Shaping a Helical Minibinder for a Sigma-70 Factor

The target is an RNA polymerase sigma-70 factor from Cytophagales, or possibly one domain of it. Sigma factors direct bacterial RNA polymerase to promoters. The site considered here spans several helices and a connecting loop, and mixes nonpolar with charged side chains.

Target sequence: MAALNRWSDAELSQALQENNRAAFSEIYERYWKPLYRAAYQKTRSKETAEELVQDLFVSLWQRRETVQIQELKRYLFTALKFSIIRLIESEQVHEKFVSYYQSFLATEDRDTEELLDFQDLSEAIERNLRELPEKSQEVFRLSRFEQLSIPEIAQRLQVSEKAVEYHLTRVLKHLRTHLHEIALGLMLGLWR

The starting binder has 64 residues, arranged as two helices joined by a loop: SEEKKKKIKENIIFLKILKEILKDMYKFAKKSGDDPEKTIILIQLAIPLVKALIKKLEKALKKA

Predicted complex (target, then binder):
Amino acid sequence: MAALNRWSDAELSQALQENNRAAFSEIYERYWKPLYRAAYQKTRSKETAEELVQDLFVSLWQRRETVQIQELKRYLFTALKFSIIRLIESEQVHEKFVSYYQSFLATEDRDTEELLDFQDLSEAIERNLRELPEKSQEVFRLSRFEQLSIPEIAQRLQVSEKAVEYHLTRVLKHLRTHLHEIALGLMLGLWR
Amino acid sequence: SEEKKKKIKENIIFLKILKEILKDMYKFAKKSGDDPEKTIILIQLAIPLVKALIKKLEKALKKA
């Protein structure tokens, strides 16, 4: 039986990458309602939620040949989260941005802690760290993951304390330049 | 469950590290004065968010 509604998400993703329009249609039918419901829950606007879901599927089709989809459901909901976050930021209304964060913090729904996933944030920090010279990376890791003081790092690496400060300043400035990516990773870790 | 406890502990450790990174970003940004206003505001918003998450996770760890 070649009925696509019986295909696994993995089979659909592979067929999509091969330009199969029927697979795209099945993915849409399988996921548009759950995605819409999630988008509406966050935006409280029917029109906005519809646009977000439509744009998501347009983007999925456009990128079908280049995107490596390992888990289709996770990919679609992650893409939706990014779209909602970009929408909030593009409005550039500080009150709305602050309100979004405050509303999220005020949610008293239990077990938020069980749904937290900071893998994207950890990968974003690691990716940005790798763009720096290895000495700077090493200083940063000793400082933040092993919690050594500047004098302790200087002794460990046999460099001056000023050299340690230089490396930390460089790393922290680099991370600030990419803070948008880090903030998105944090917001995605809070997503459920 | 032990798997849930382990994940909560790992998240607490990560968030505490992130909090210190954000505090240092703020310190160095304030000292240099070179950063866009949006960057400073985002750091200032992120620090209380991370603090609140740590508190929530510590409460959850006690209940687990």

All structures and effects on binding are computed predictions, not measurements. Each variant is made from the best design so far, called the baseline, and is compared with it.

The first variant carries K7H in helix 1, and the modelled interface is essentially unchanged. The binder's Lys7 only grazes target Leu116, whereas histidine forms a hydrogen bond to that residue's backbone. Such a bond must compete with water, which may be why it adds so little. Lys7 stays.

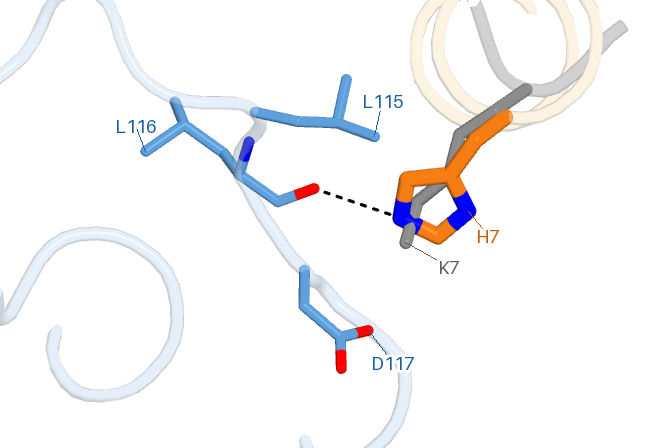
The K7H swap, with the old side chain in gray, the new one in orange, and target residues Leu115, Leu116 and Asp117 in blue. Each close-up shows one of several predicted models, with close polar atoms joined by dashes; some don't hold up in repeat predictions, and the text doesn't count them.

The swap F14I, also in helix 1, is level with the baseline by the score. Isoleucine rests against the same target residues as phenylalanine: Phe118, Leu121 and Ser122. Elsewhere the binder's Lys7 gains a salt bridge to target Asp117, while some packing is lost along both binder helices. The aromatic ring appears dispensable, but the baseline keeps Phe14.

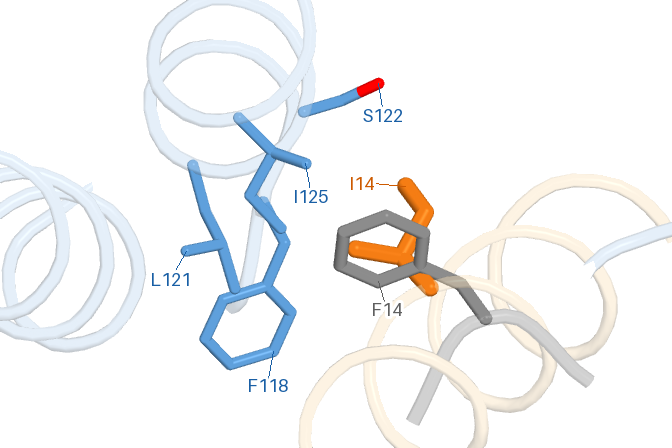
F14I beside target residues Phe118, Leu121, Ser122 and Ile125.

With F14L, the modelled interaction again holds steady. Leucine also covers target Phe118, Leu121 and Ser122, so this patch seems to accept hydrocarbon side chains of several shapes. The swap is not adopted.

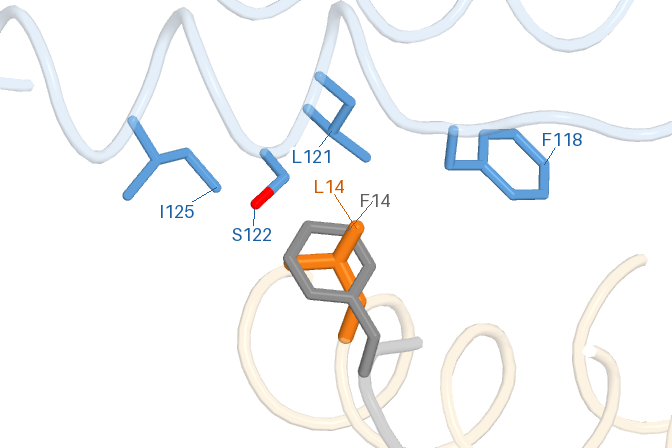
F14L beside target residues Phe118, Leu121, Ser122 and Ile125.

In helix 2, the swap A46M makes the modelled interaction far stronger. The binder's Ala46 has no lasting contact with the target, but methionine reaches target Phe97, Leu179, Ile182 and Ala183. Its long, flexible side chain probably fills a nonpolar space that a methyl group leaves empty, easily outweighing a lost contact between binder Leu49 and target Leu190. This variant becomes the baseline.

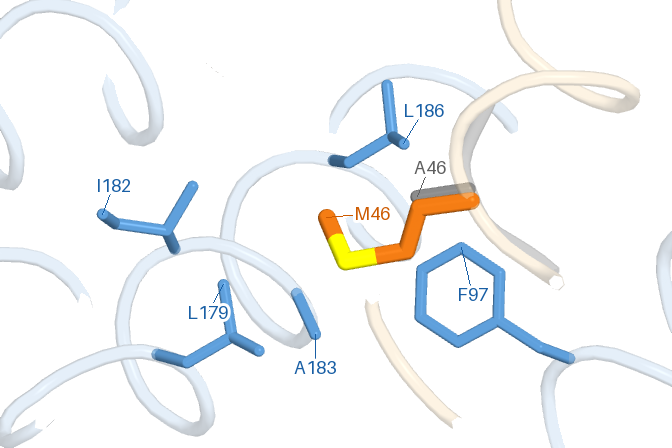
A46M among target residues Phe97, Leu179, Ile182, Ala183 and Leu186.

The next variant combines N11A in helix 1 with L53M and K59A in helix 2, and it is inferior by the score. At binder position 11, alanine still touches target Phe118. At 53, methionine keeps target Leu190 but exchanges Phe104 for Phe118 and Leu186. Removing the binder's Lys59 eliminates a salt bridge with target Asp109. That lost charge pair is a plausible cost, although the effects of the swaps cannot be separated. None is kept.

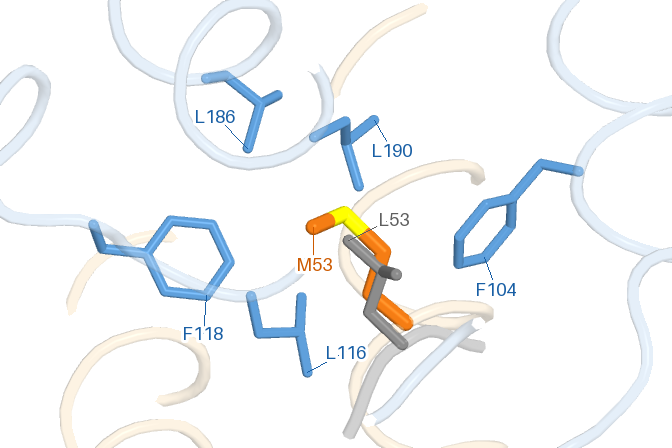
L53M with target residues Phe104, Leu116, Phe118, Leu186 and Leu190.

When L18E is introduced into helix 1, the modelled interface deteriorates. The binder's Leu18 lightly brushes a nonpolar cluster on the target, made of Leu121, Ile125, Ile182 and Leu186. Glutamate lies against Leu121 and Ile125 and forms a hydrogen bond to target Ser122, but the binder's Phe14, one turn away, loses its hold on target Phe118, Leu121 and Ser122. A single hydrogen bond probably cannot repay both that loss and the cost of drawing a charge out of water. Leu18 remains.

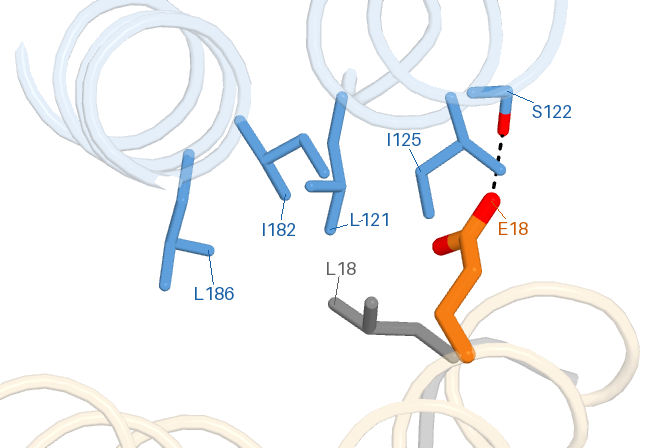
L18E with target residues Leu121, Ser122, Ile125, Ile182 and Leu186.

Pairing L42I with K56H, both in helix 2, weakens the modelled interaction. Isoleucine, which branches closer to the backbone than leucine, keeps target Leu179 but no longer reaches Phe97. The binder's Lys56 lies along target Phe104 and forms hydrogen bonds to Thr112 and the backbone of Thr107; histidine gives these up for packing and a hydrogen bond with target Glu113. Either swap could be responsible, and both are discarded.

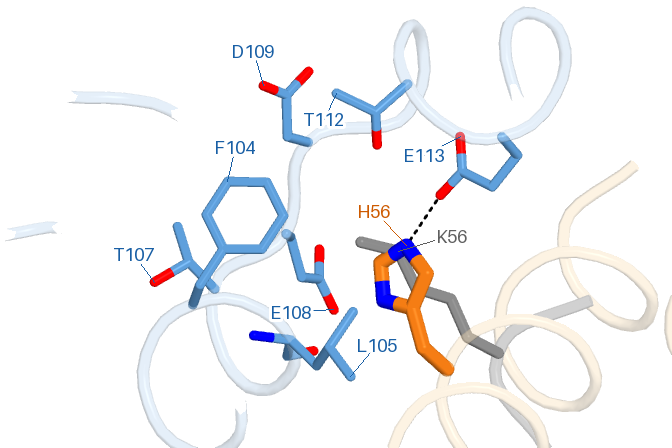
K56H near target residues including Phe104, Thr107, Thr112 and Glu113.

A variant with F14I and S32E in helix 1 and K56F in helix 2 is superior by the score. The binder's Ile14 retains target Leu121 and Ser122, though here it misses Phe118. Its Glu32 makes no persistent contact, where serine had skimmed target Arg176. At position 56, phenylalanine replaces the lysine's hydrogen bonds with packing against target Thr112, Glu113 and Leu116. Since F14I was neutral on an earlier baseline and Glu32 finds no partner in this model, the new ring is a reasonable candidate for the gain, but no variant tests it alone. All three swaps enter the baseline.

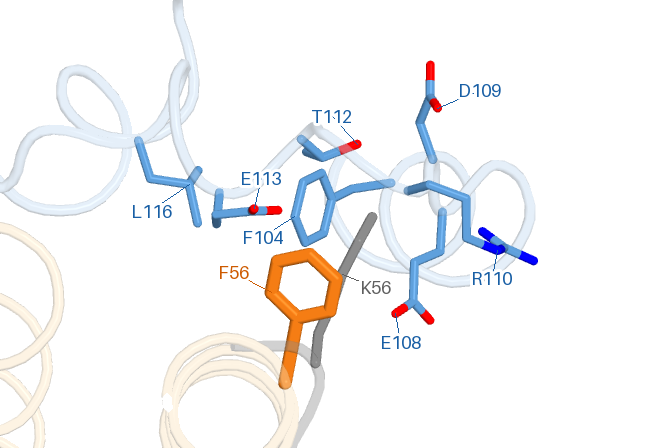
K56F near target residues including Phe104, Thr112, Glu113 and Leu116.

Methionines are next placed in both helices by A29M, L45M and L53M, and the modelled interface deteriorates. The binder's Met29 leans on target Arg176, which alanine hardly reached. Met45, however, only grazes target Phe97, whereas leucine sat against both His94 and Phe97. At binder position 53, methionine trades target Phe104 for Leu186. L53M has now appeared in two inferior variants, always in company, so its own effect is uncertain. Methionine is evidently no general remedy, and the baseline stands.

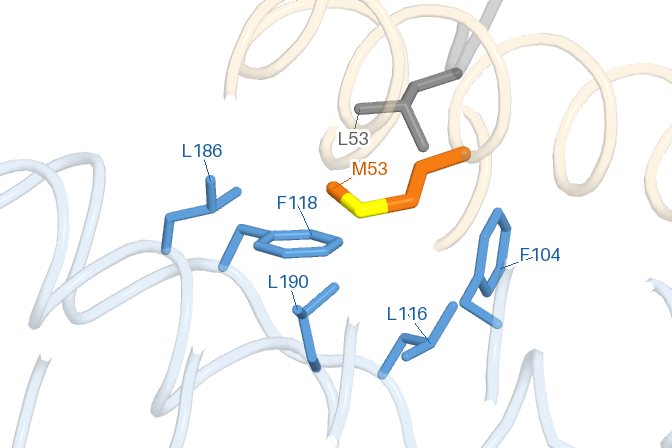
L53M in the variant that also carries A29M and L45M, with target residues Phe104, Leu116, Phe118, Leu186 and Leu190.

The swap L49Q in helix 2 makes no appreciable difference by the score. Leucine contacts target Tyr101, while glutamine contacts Leu105. The binder's Leu42 and Leu45 take over Tyr101, with Leu45 leaving target His94 and Phe97. This part of the interface seems able to redistribute its contacts at little cost. Leu49 is retained.

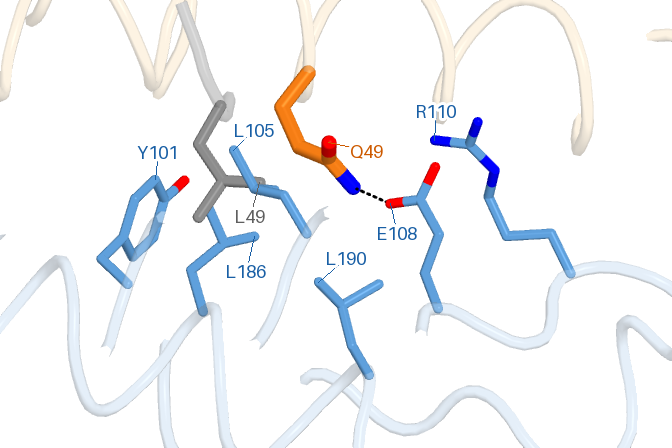
L49Q with target residues including Tyr101, Leu105, Leu186 and Leu190.

With L15R in helix 1, the modelled interaction gets far weaker. The binder's Leu15 rests on target Phe118 in the baseline. The variant cannot be placed reliably on the target, so there are no arginine contacts to interpret. A likely explanation is that a long, charged side chain is poorly tolerated against this nonpolar surface. The swap is rejected.

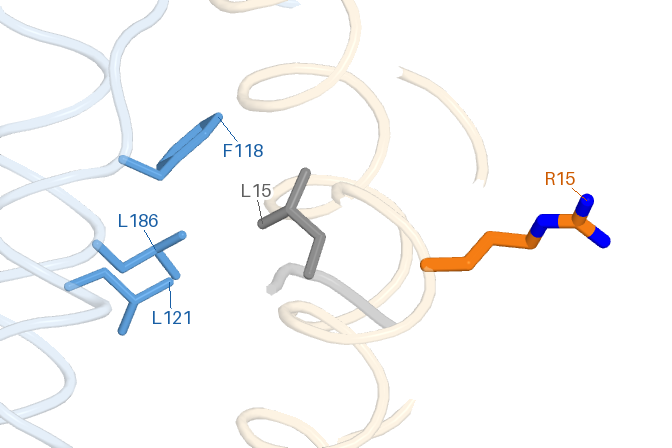
L15R, with the variant laid onto the baseline's pose, near target residues Phe118, Leu121 and Leu186.

Together, I14S and F28D in helix 1 give a variant that is far inferior by the score. Serine forms a hydrogen bond to target Ser122 but surrenders the isoleucine's packing against Leu121 and Ser122. Aspartate forms a salt bridge with target Arg176, where phenylalanine had only slight contact with Thr169 and Arg176. On helix 2, the binder's Leu42 and Val50 lose target Ala183 and Leu186, respectively. Both new side chains find polar partners, yet these apparently cannot replace the nonpolar packing. The share due to each swap is unknown, and neither is kept.

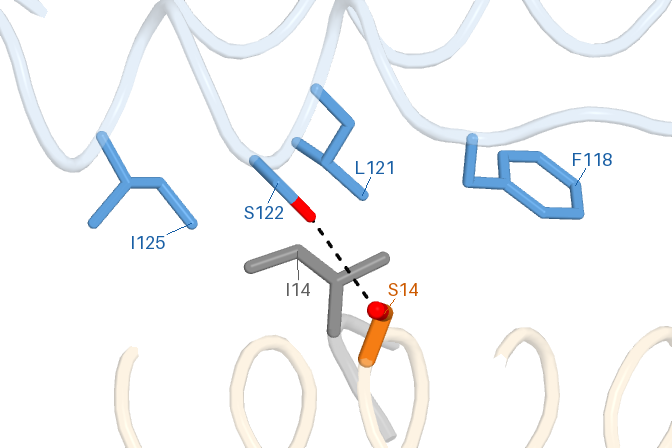
I14S beside target residues Phe118, Leu121, Ser122 and Ile125.

The single swap I14Y makes the modelled interface deteriorate sharply. Tyrosine keeps target Ser122 but leaves Leu121 for Phe145, and the binder's Asn11 loses its hydrogen bonds to the backbone of target Leu116 and Phe118. Ring size alone is an unlikely cause, because phenylalanine matched isoleucine on an earlier baseline. The added hydroxyl, which lengthens the side chain and needs a polar partner, may instead push the ring out of place. Ile14 stays.

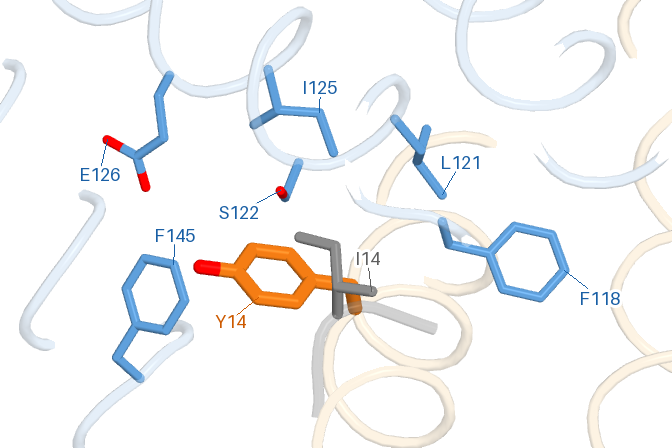
I14Y with target residues including Phe118, Leu121, Ser122 and Phe145.

Another variant joins E20S and F28M in helix 1, and the modelled interface improves. The binder's Glu20 scarcely meets target Arg144 despite their opposite charges, whereas serine forms a hydrogen bond to it. At binder position 28, methionine replaces the loosely engaged ring and settles against target Leu172, Lys173 and Arg176. Lysine and arginine have hydrocarbon stems beneath their charged tips, and a flexible side chain may follow these better than a rigid one. Either swap or both could supply the gain, and both are carried forward.

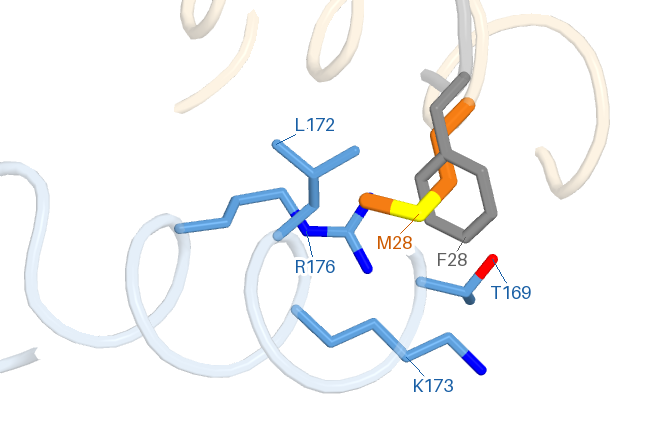
F28M among target residues Thr169, Leu172, Lys173 and Arg176.

Combining M25I in helix 1 with Q44K in helix 2 leaves the modelled interaction about as strong as before. Isoleucine keeps the methionine's contacts with target Leu175 and Arg176 and exchanges Leu179 for Leu172, apparently an even trade. Binder position 44 makes no sustained contact as either glutamine or lysine. The baseline is unchanged.

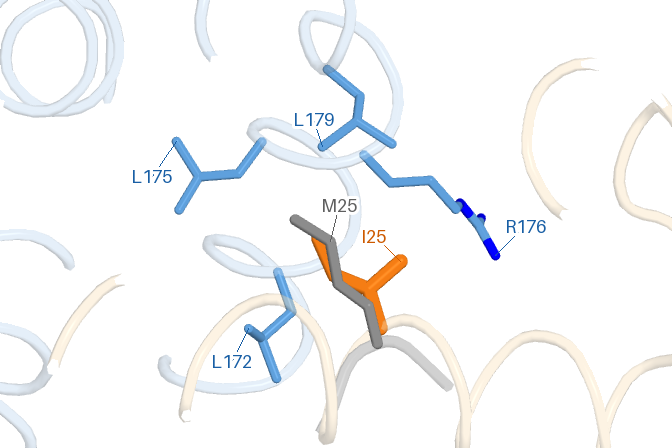
M25I among target residues Leu172, Leu175, Arg176 and Leu179.

The best design overall therefore carries F14I, E20S, F28M, S32E, A46M and K56F. It is far superior to the starting binder by the score, and its interface is predicted with confidence. In this model the binder's Glu32, which had no partner when introduced, forms salt bridges with target Lys173 and Arg176.

Final sequence: SEEKKKKIKENIIILKILKSILKDMYKMAKKEGDDPEKTIILIQLMIPLVKALIKFLEKALKKA

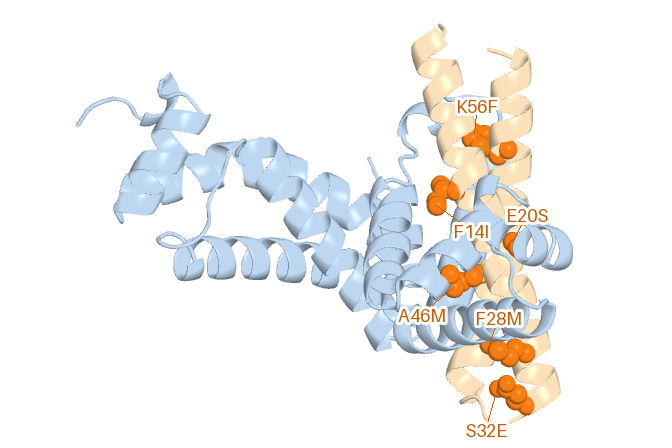
The whole final complex, with the target in pale blue, the binder in pale orange, and side chains that differ from the start as orange spheres.

For this target, the predictions favor a nonpolar face spread across both binder helices. The clearest preference is at binder position 46, where methionine reaches target Leu179 and Ala183 and alanine falls short. Binder positions 14, 15 and 18 favor hydrocarbon side chains against target Phe118 and Leu121, with isoleucine, leucine and phenylalanine all accepted at 14. The binder's Met25, Leu42, Leu45 and Leu53 extend this face. Phenylalanine at 56 and methionine at 28 also suit the modelled interface, although their support comes from combined swaps.

Around that face, the favored design places polar groups where the target offers partners: binder Lys4 and Lys7 by the acidic Glu113, Glu114 and Asp117, binder Asn11 on the backbone of the target loop, binder Ser20 and Asp24 by Arg144, and binder Glu32 and Asp35 by the basic patch around Arg176. The predictions disfavor arginine at binder position 15, glutamate at 18 and tyrosine at 14, and more generally any new hydrogen bond or salt bridge that comes at the expense of the central nonpolar packing.